# Questions about a nanobody on a winged-helix protein

What does the binder cover? It covers a mostly oily patch, dotted with a few charged and polar side chains, where helices meet their connecting loops on a winged helix-turn-helix domain-containing protein from Acidobacteriota. The binder is a nanobody, which reaches the patch with its three loops (CDR1, CDR2 and CDR3) and some of its framework.

The target sequence is: MDAMATVEEIGTAAGIVWRFLRAEGPATLTSTERSVSLPRSLVSMALGWLAREGKLVVEIGERSVHYSVTD

The starting nanobody sequence is: QVQLVESGGGVVQPGRSLRLSCAASGSISSIFISGWYRQAPGKQRELVASILSFSGLTNYADSVKGRFTISRDNSKNTMYLQMNSLKPEDTAVYYCYAIDAKYFSASDVPPDEYWGQGTQVTVSS

Computed backbone of the complex, before any changes:
Amino acid sequence: MDAMATVEEIGTAAGIVWRFLRAEGPATLTSTERSVSLPRSLVSMALGWLAREGKLVVEIGERSVHYSVTD
Amino acid sequence: QVQLVESGGGVVQPGRSLRLSCAASGSISSIFISGWYRQAPGKQRELVASILSFSGLTNYADSVKGRFTISRDNSKNTMYLQMNSLKPEDTAVYYCYAIDAKYFSASDVPPDEYWGQGTQVTVSS
């Protein structure tokens, strides 16, 4: 299966992830995907979208990576 | 406003098949993603399969790849999960779900999540 999400689908997922991280961040990738009920691959693309928009903050700790958003 | 109703669960022997259905009522012309979660006693809820409405991109849990197939019939507003080669480990309550969301760039409206009530699947000899 090599289908790709559309630009619209990725943007929609980015909005969902952004709203979650604004309310509940910082969060790990696993915590985010569980909380938003989206598959990991789509959440990962959503995080890339937010990073491109300059809205993503990545905190790299010893044991985990946490994501949060600005604005 | 949207209601999801699962059907097709039951008790079957290992190696058999079941087909779950999830019928949607109400105005759901803009579903973003839909699919199936399951929860076995004492375990966390896990994603089984999902399908993106526009691209048709599917995702499956590793434990069900090659055995389960998610599909949609848009003319009947119904989603299906074909479950082949069932194992005792597949025993769980299966929930269908859908997320209704507008394209993010056009609106700041929160997405709506809809969940079915669950249907029991029991695989035992």

Which residues meet at the start? On the target, the patch runs from Ala3, Ala5 and Thr6 along the helix holding Glu9, Thr12, Ala13, Ile16 and Arg19, then across to Arg34, Ser37, Leu38, Pro39 and Leu42. On the binder, Phe32 and Ile33 come from CDR1, Leu52 to Asn59 from CDR2, and Tyr97 to Lys or Glu side chains further on from CDR3. Residues are numbered sequentially along each chain.

How far can the answers be trusted? The structures and the binding outcomes are all computed estimates, and only experiments could confirm them. Each trial changes the incumbent, the best design so far, and a variant replaces it only if it is predicted to bind better.

## F32I

Could you describe briefly how the F32I variant is predicted to fare against the target compared with the incumbent? It is predicted to fare far worse, so the incumbent stays. The binder's Phe32, in CDR1, lies against the target's Glu9, Thr12, Ala13, Ile16 and Leu42. With Ile32 the model finds no trustworthy placement, so there are no new contacts to compare. A likely reason is that isoleucine is oily but lacks the broad aromatic ring.

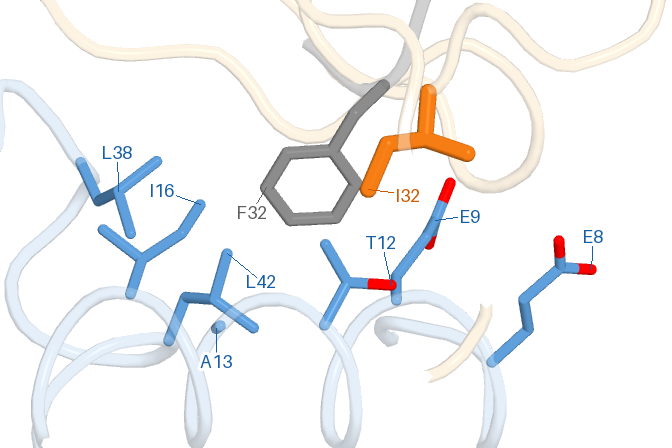
F32I beside the target's Glu9, Thr12, Ala13, Ile16 and Leu42, with the old side chain gray, the new one orange and the target's residues blue. Here and below, any dashes link polar atoms that lie close in one sampled model; a bond that most other predictions lack is treated as absent in the text.

## I33V

Is the I33V variant predicted to strengthen or weaken binding to the target? It is predicted to weaken it, and the incumbent is kept. Ile33, next door in CDR1, rests on the target's Leu38 and Pro39. The variant's pose is too uncertain to show what Val33 does instead. Valine is just as oily but slightly smaller, so it may fill the space against these two residues less well.

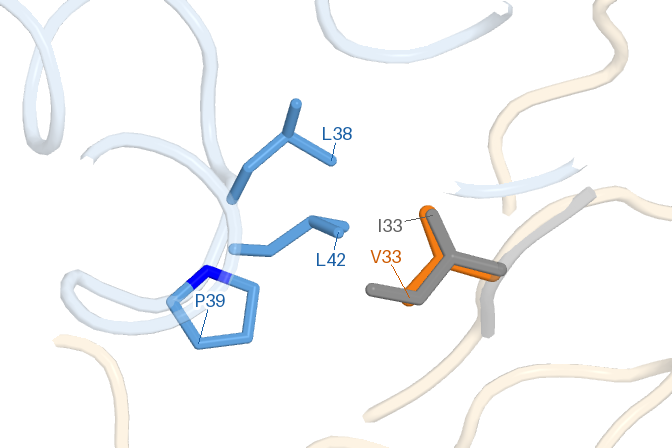
I33V beside the target's Leu38, Pro39 and Leu42.

## E113K

Is E113K predicted to be an upgrade? Yes, an upgrade, and Lys113 is carried forward in the new incumbent. Glu113, late in CDR3, makes only glancing contact with the target's Val36 and Ser37. The side chain of Lys113 hydrogen-bonds to the backbone of Ser35 and to Ser37, and also lies against Ser37. The binder's Tyr97 gains contact with Ser37 too. The swap from negative to positive charge probably suits this polar stretch better.

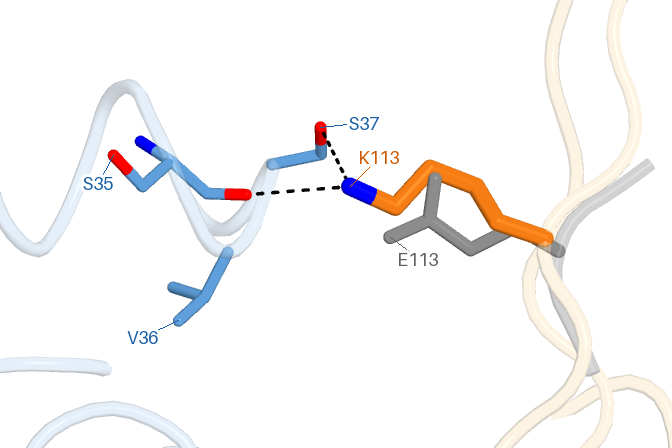
E113K beside the target's Ser35, Val36 and Ser37.

## S50G, T58I, Y103F and F104Y

How is the variant combining S50G, T58I, Y103F and F104Y predicted to fare compared with the incumbent? It is predicted to fare worse, and none of the four is kept. In CDR3, Phe104 lies on the target's Val7, Glu8 and Trp49; Tyr104 moves to Glu8 and Thr12, with a backbone-to-backbone hydrogen bond to Thr12. Phe103 keeps only a light touch on Thr12. In CDR2, Gly50 loses a slight contact with Pro39, and position 58 has no steady contact either way. Elsewhere, Phe32 reaches Leu38 and Gln44 rests on Arg34, but Tyr97 and Lys113 lose their contacts with Ser37, including the lysine's hydrogen bond to it. Those losses may outweigh the gains, though no single substitution can be blamed.

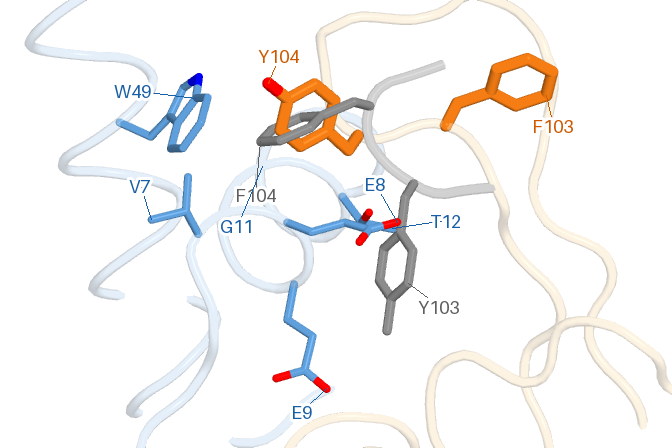
F104Y and Y103F beside the target's Val7, Glu8, Glu9, Gly11, Thr12 and Trp49.

## L52A, L57M, V109A and P111E

Is the variant with L52A, L57M, V109A and P111E predicted to strengthen or weaken binding? It is predicted to weaken it greatly, so the incumbent stands. In CDR2, Leu52 covers the target's Ala5 and Glu9, while Leu57 covers Ala3 and Ala5. In CDR3, Val109 brushes Arg19 and Pro111 sits on Ile16. The model cannot place the variant reliably. Shrinking Leu52 to alanine removes oily surface, a plausible part of the problem, but the four changes are not separated here.

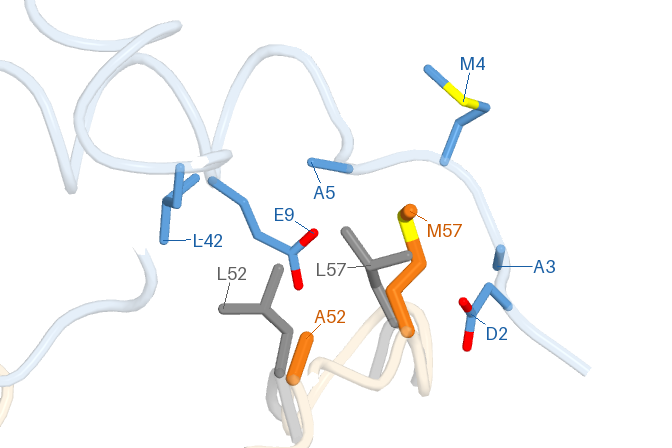
L57M and L52A, with the variant laid onto the earlier design's pose, beside the target's Ala3, Met4, Ala5, Glu9 and Leu42.

## S107L

Is S107L predicted to be an upgrade? No, more of a sidegrade: predicted binding is about the same, and the incumbent keeps its serine. The backbone of Ser107, in CDR3, hydrogen-bonds to the target's Arg19. Leu107 has no steady contact with the target. Losing that bond without a predicted penalty suggests it contributes little, though the contacts do not show what makes up for it.

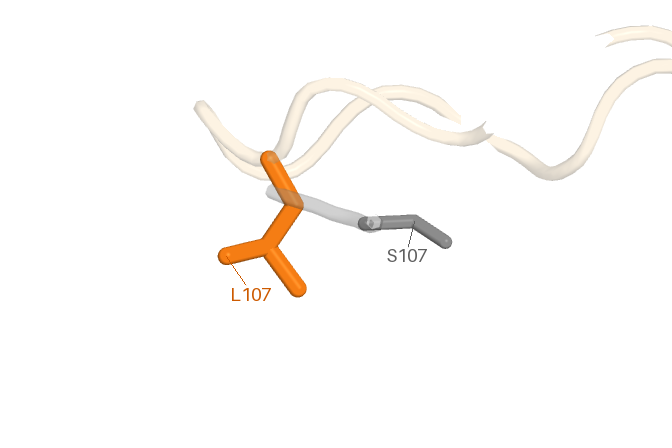
S107L, with the old binder laid onto the new pose and no target residue close enough to be drawn.

## S55Q

How is the S55Q variant predicted to fare against the target compared with the incumbent? It is predicted to fare worse, and the incumbent is unchanged. Ser55, in CDR2, hydrogen-bonds to the target's Glu9 through both its backbone and its side chain. Gln55 gives up both bonds and rests on Thr6. Leu52 also loses contact with Ala5, while Ser105 gains a backbone-to-backbone bond with Gly11. Glutamine is polar too, so its greater size may be what fits poorly.

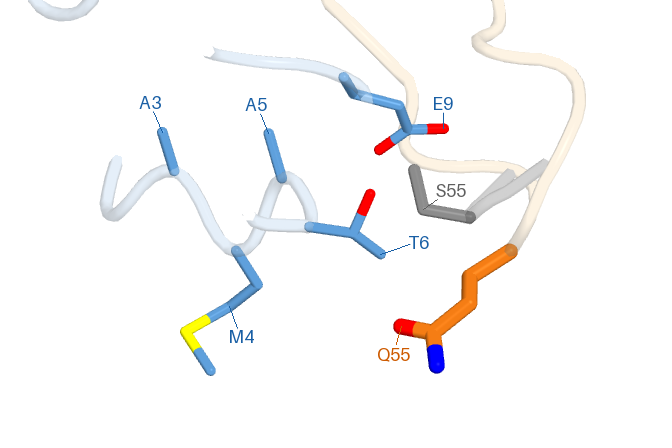
S55Q beside the target's Ala3, Met4, Ala5, Thr6 and Glu9.

## F32S, I33N, F54R and Y97N

Is the variant with F32S, I33N, F54R and Y97N predicted to strengthen or weaken binding? It is predicted to weaken it greatly, and nothing is carried forward. Phe32 and Ile33 supply oily contacts from CDR1. Phe54, in CDR2, lies on the target's Thr6 and Glu9 and has a backbone hydrogen bond to Glu9. Tyr97, in CDR3, touches Ser37, and its side chain bonds to that residue's backbone. No dependable pose emerges for the variant. Replacing so much oily and aromatic surface with polar side chains probably hurts, but the shares are unknown.

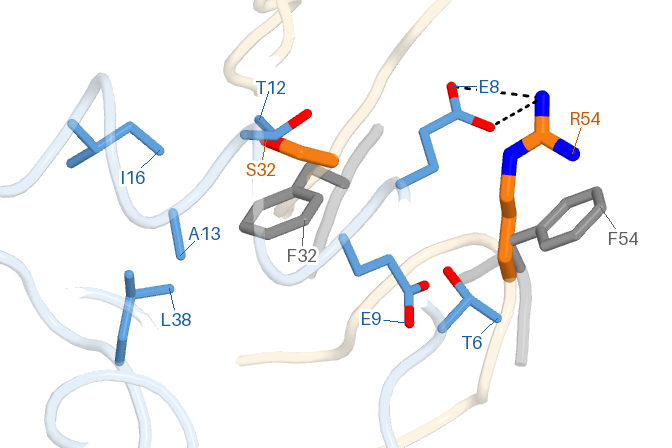
F32S and F54R beside the target's Thr6, Glu8, Glu9, Thr12, Ala13, Ile16 and Leu38.

## L52E

Is L52E predicted to be an upgrade? No, a severe downgrade, and Leu52 remains. This CDR2 leucine lies against the target's Ala5 and Glu9. With Glu52 the complex cannot be modelled confidently. The new side chain is negatively charged and would sit near the target's own negative Glu9, so repulsion is a reasonable inference, along with the loss of oily contact.

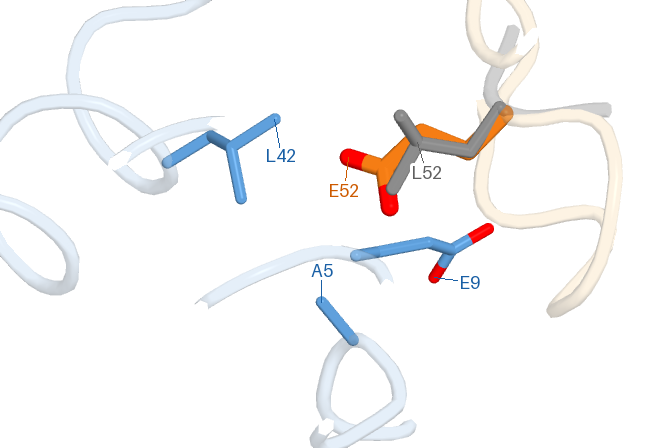
L52E beside the target's Ala5, Glu9 and Leu42.

## F32M, S50G, K102R and Y103W

How is the variant with F32M, S50G, K102R and Y103W predicted to fare compared with the incumbent? It is predicted to fare far worse, and the incumbent stays. Phe32 has the broad contact here, from the target's Glu9 to Leu42. Ser50 only grazes Pro39, Lys102 grazes Thr12, and Tyr103 grazes Glu8 and Thr12. The variant has no reliable pose to compare. Methionine is oily but not aromatic, so losing the ring at position 32 may matter most, though this trial cannot prove it.

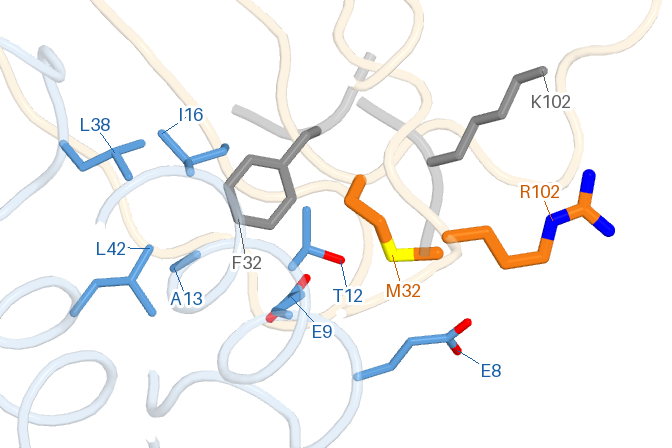
F32M and K102R beside the target's Glu8, Glu9, Thr12, Ala13, Ile16, Leu38 and Leu42.

## L52I

Is the L52I variant predicted to strengthen or weaken binding to the target? It is predicted to weaken it greatly, so Leu52 stays. Leucine and isoleucine are equally large and similarly oily, and they differ in where the side chain branches. Leu52 rests on the target's Ala5 and Glu9, but the model gives no firm position for Ile52. Side-chain shape may therefore matter here, although the contacts cannot confirm it.

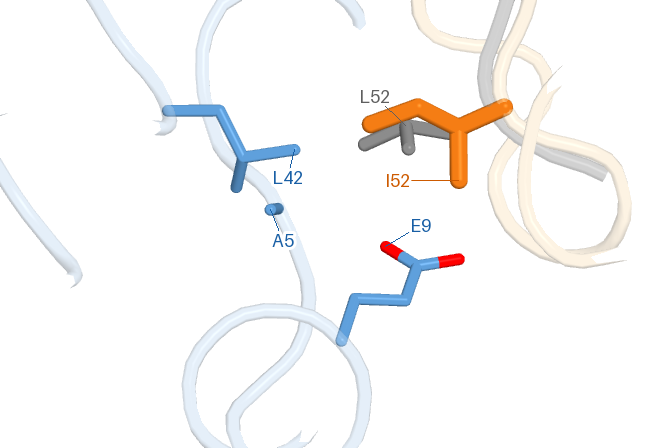
L52I beside the target's Ala5, Glu9 and Leu42.

## Y103P

Is Y103P predicted to be an upgrade? No, more of a sidegrade, with predicted binding about level and the incumbent retained. Tyr103, in CDR3, only skims the target's Glu8 and Thr12, and Pro103 skims Thr12 alone. The binder's Ile99 gains contact with Ser37. Since the tyrosine does little in this pose, there is little to lose by removing it.

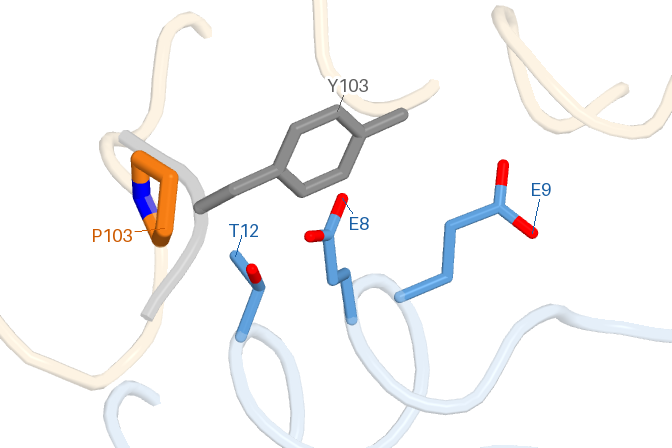
Y103P beside the target's Glu8, Glu9 and Thr12.

## S55T

How is the S55T variant predicted to fare against the target compared with the incumbent? It is predicted to fare worse, and Ser55 is kept. Thr55 preserves both hydrogen bonds to the target's Glu9 and adds contact with it. Around it, however, Leu52 loses Ala5 and Phe54 loses its backbone bond to Glu9, while Leu57 gains Met4 and Ile99 gains Ser37. Threonine is bulkier than serine, and that extra size may disturb its neighbours.

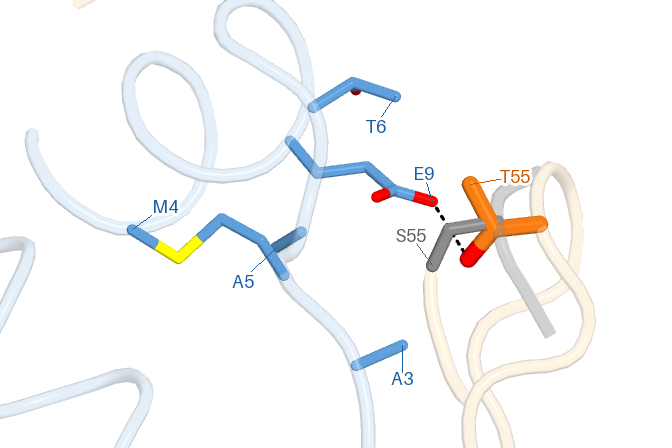
S55T beside the target's Ala3, Met4, Ala5, Thr6 and Glu9.

## L52F, F54Y, A101G and Y103L

Is the variant with L52F, F54Y, A101G and Y103L predicted to strengthen or weaken binding? It is predicted to weaken it greatly, leaving the incumbent in place. Leu52 and Phe54 both lie on the target's Glu9, reaching Ala5 and Thr6 respectively. Ala101 and Tyr103 touch the helix only lightly. The variant's placement is unreliable. Phenylalanine is larger than leucine and may not fit at position 52, but the combination hides which change does the harm.

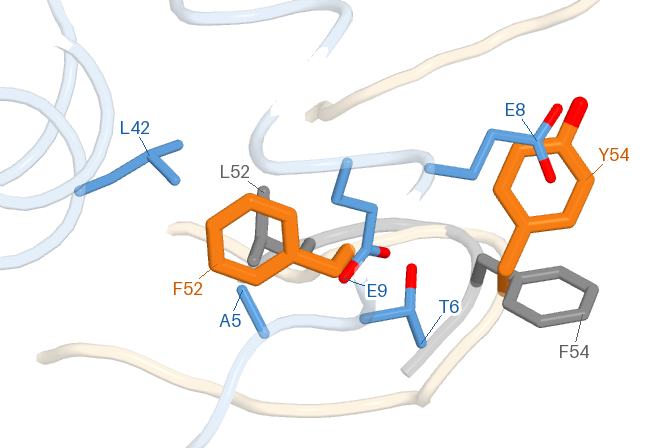
L52F and F54Y beside the target's Ala5, Thr6, Glu8, Glu9 and Leu42.

## F32V, S53T, P110S and P111A

Is the combination of F32V, S53T, P110S and P111A predicted to be an upgrade? No, a large downgrade, and the incumbent holds. Phe32 covers the oily helix surface and Pro111 sits on the target's Ile16, whereas Ser53 and Pro110 only graze Glu9 and Arg19. The model reaches no convincing pose. Valine is smaller than phenylalanine and has no ring, which may account for much of the loss, though the other changes could contribute.

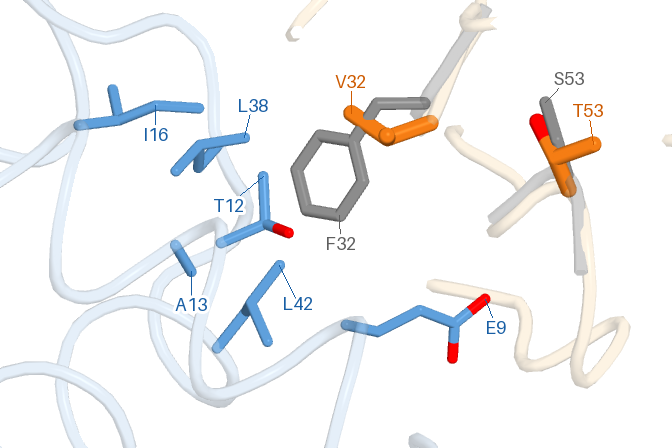
F32V and S53T beside the target's Glu9, Thr12, Ala13, Ile16, Leu38 and Leu42.

## F54L, F104Q, S107L and P110D

How is the variant with F54L, F104Q, S107L and P110D predicted to fare compared with the incumbent? It is predicted to fare far better, and all four substitutions are carried forward. Leu54 keeps the backbone bond to the target's Glu9 and touches Thr6, Glu8 and Glu9. Gln104 leaves Val7, Glu8 and Trp49 for a faint touch on Arg19. Leu107 trades a backbone bond to Arg19 for contact with Trp18 and Lys55. Asp110 forms a salt bridge with Arg19, where Pro110 only grazed it. Nearby, Tyr103 now bonds to Thr12 and rests on it, and Asp108 swaps its backbone bond to Arg19 for contact with Trp18. Opposite charges at Asp110 and Arg19 plausibly help, but the gain belongs to the set; S107L alone was predicted to be neutral.

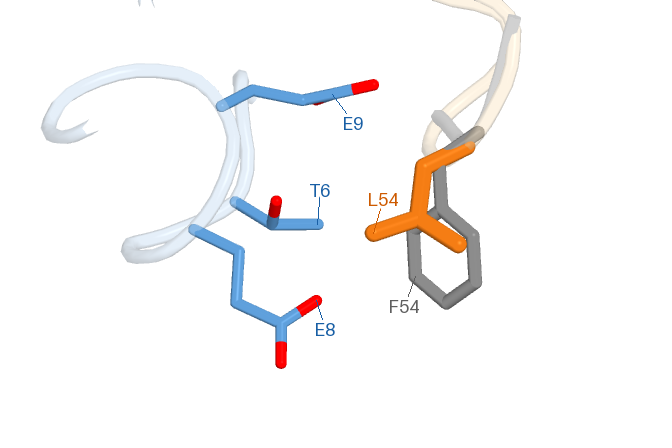
F54L beside the target's Thr6, Glu8 and Glu9.

## S50G, L52R, D108Y and V109I

Is the variant with S50G, L52R, D108Y and V109I predicted to strengthen or weaken binding? It is predicted to weaken it greatly, so the incumbent stays. Asp108 rests on the target's Trp18 and forms a salt bridge with Arg19. Val109 touches Gly15 and Ile16 and shares a backbone-to-backbone bond with Gly15. Leu52 still covers Ala5 and Glu9, and Ser50 barely meets Pro39. The variant cannot be placed with confidence. Tyrosine has no negative charge to pair with Arg19, one possible cause among several.

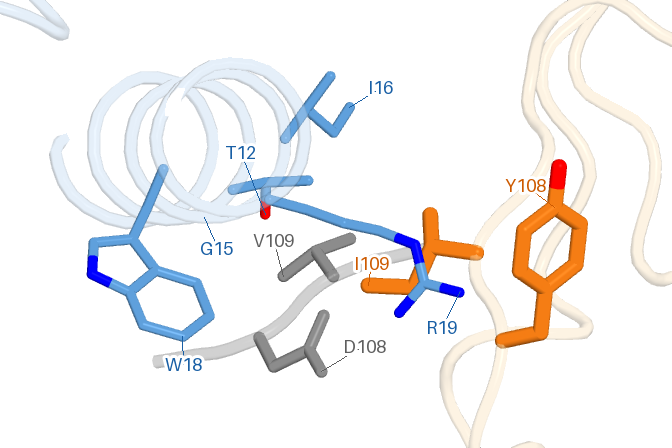
V109I and D108Y, with the variant laid onto the earlier design's pose, beside the target's Thr12, Gly15, Ile16, Trp18 and Arg19.

## F32D, L57M, N59R and Y103L

Is the combination of F32D, L57M, N59R and Y103L predicted to be an upgrade? No, a large downgrade, and none is adopted. Phe32 now reaches the target's Leu38 as well as its earlier partners. Leu57 lies on Ala3 and Ala5, Asn59 touches Pro39 and bonds to Ser41, and Tyr103 bonds to Thr12. No trustworthy pose replaces these contacts. A charged aspartate is a poor match for the oily surface under Phe32, though the other changes may also cost binding.

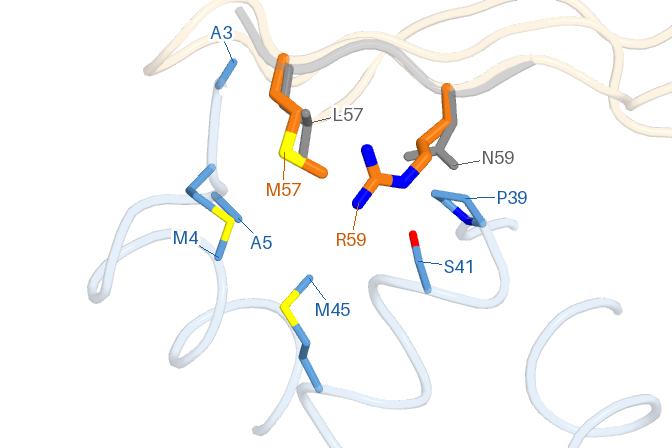
N59R and L57M, with the variant laid onto the earlier design's pose, beside the target's Ala3, Met4, Ala5, Pro39, Ser41 and Met45.

## P111E

How is the P111E variant predicted to fare against the target compared with the incumbent? It is predicted to fare worse, and Pro111 is kept. Glu111 still touches the target's Ile16 and adds a salt bridge with Arg19, while Val109 gains a backbone bond to Arg19. In exchange, Leu54 loses Thr6, Tyr103 loses its bond to Thr12, and Asp108 loses Trp18. Arg19 already pairs with Asp108 and Asp110, so a third acid may add little to offset those losses.

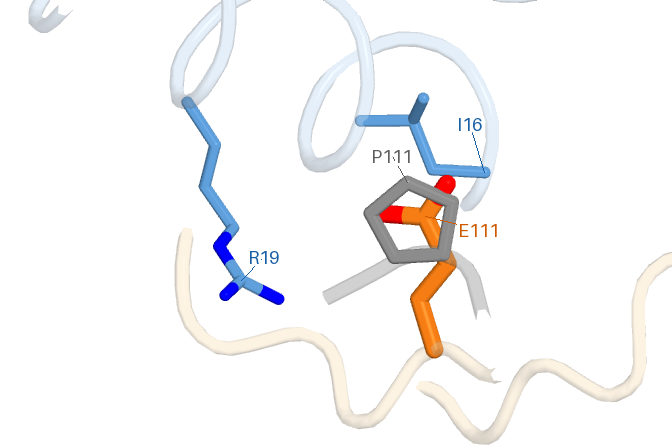
P111E beside the target's Ile16 and Arg19.

## The design that remains

Which design is best overall? It is the incumbent carrying E113K, F54L, F104Q, S107L and P110D, and it is predicted to bind far better than the starting nanobody.

The final nanobody sequence is: QVQLVESGGGVVQPGRSLRLSCAASGSISSIFISGWYRQAPGKQRELVASILSLSGLTNYADSVKGRFTISRDNSKNTMYLQMNSLKPEDTAVYYCYAIDAKYQSALDVDPDKYWGQGTQVTVSS

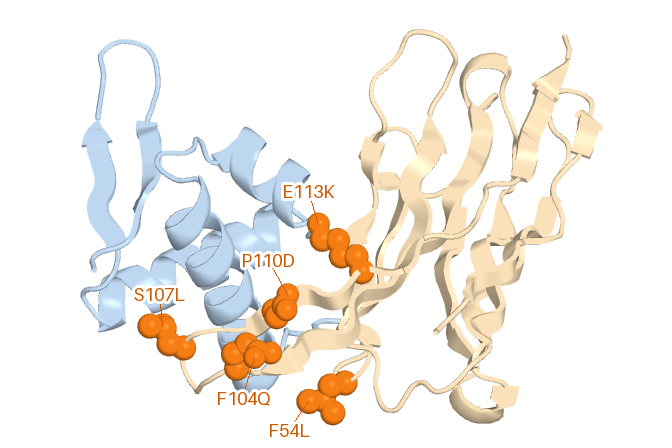
The whole final complex, with the target pale blue, the binder pale orange and the side chains that differ from the start shown as orange spheres.

## What does this target want from a binder?

Which positions carry the interface? The predictions favor an aromatic Phe32 over the oily helix surface: isoleucine alone is far worse, and every combination that replaces the ring also fails. They favor leucine at position 52, where even isoleucine is costly, and isoleucine rather than valine at 33. Position 55 favors small, polar serine beside the target's Glu9.

Where does charge help? Lys113 suits the stretch from Ser35 to Ser37, as a single substitution shows. Acids facing Arg19 look useful at 108 and 110, though Asp110 arrived with three other changes. Leu54 and Leu107 share that doubt.

What should be avoided? The predictions warn against a negative charge at position 52, near Glu9, and against bulkier residues at 55. They also caution that an added contact is not always a gain: Glu111 wins a salt bridge, yet the design is predicted to bind worse as contacts elsewhere disappear.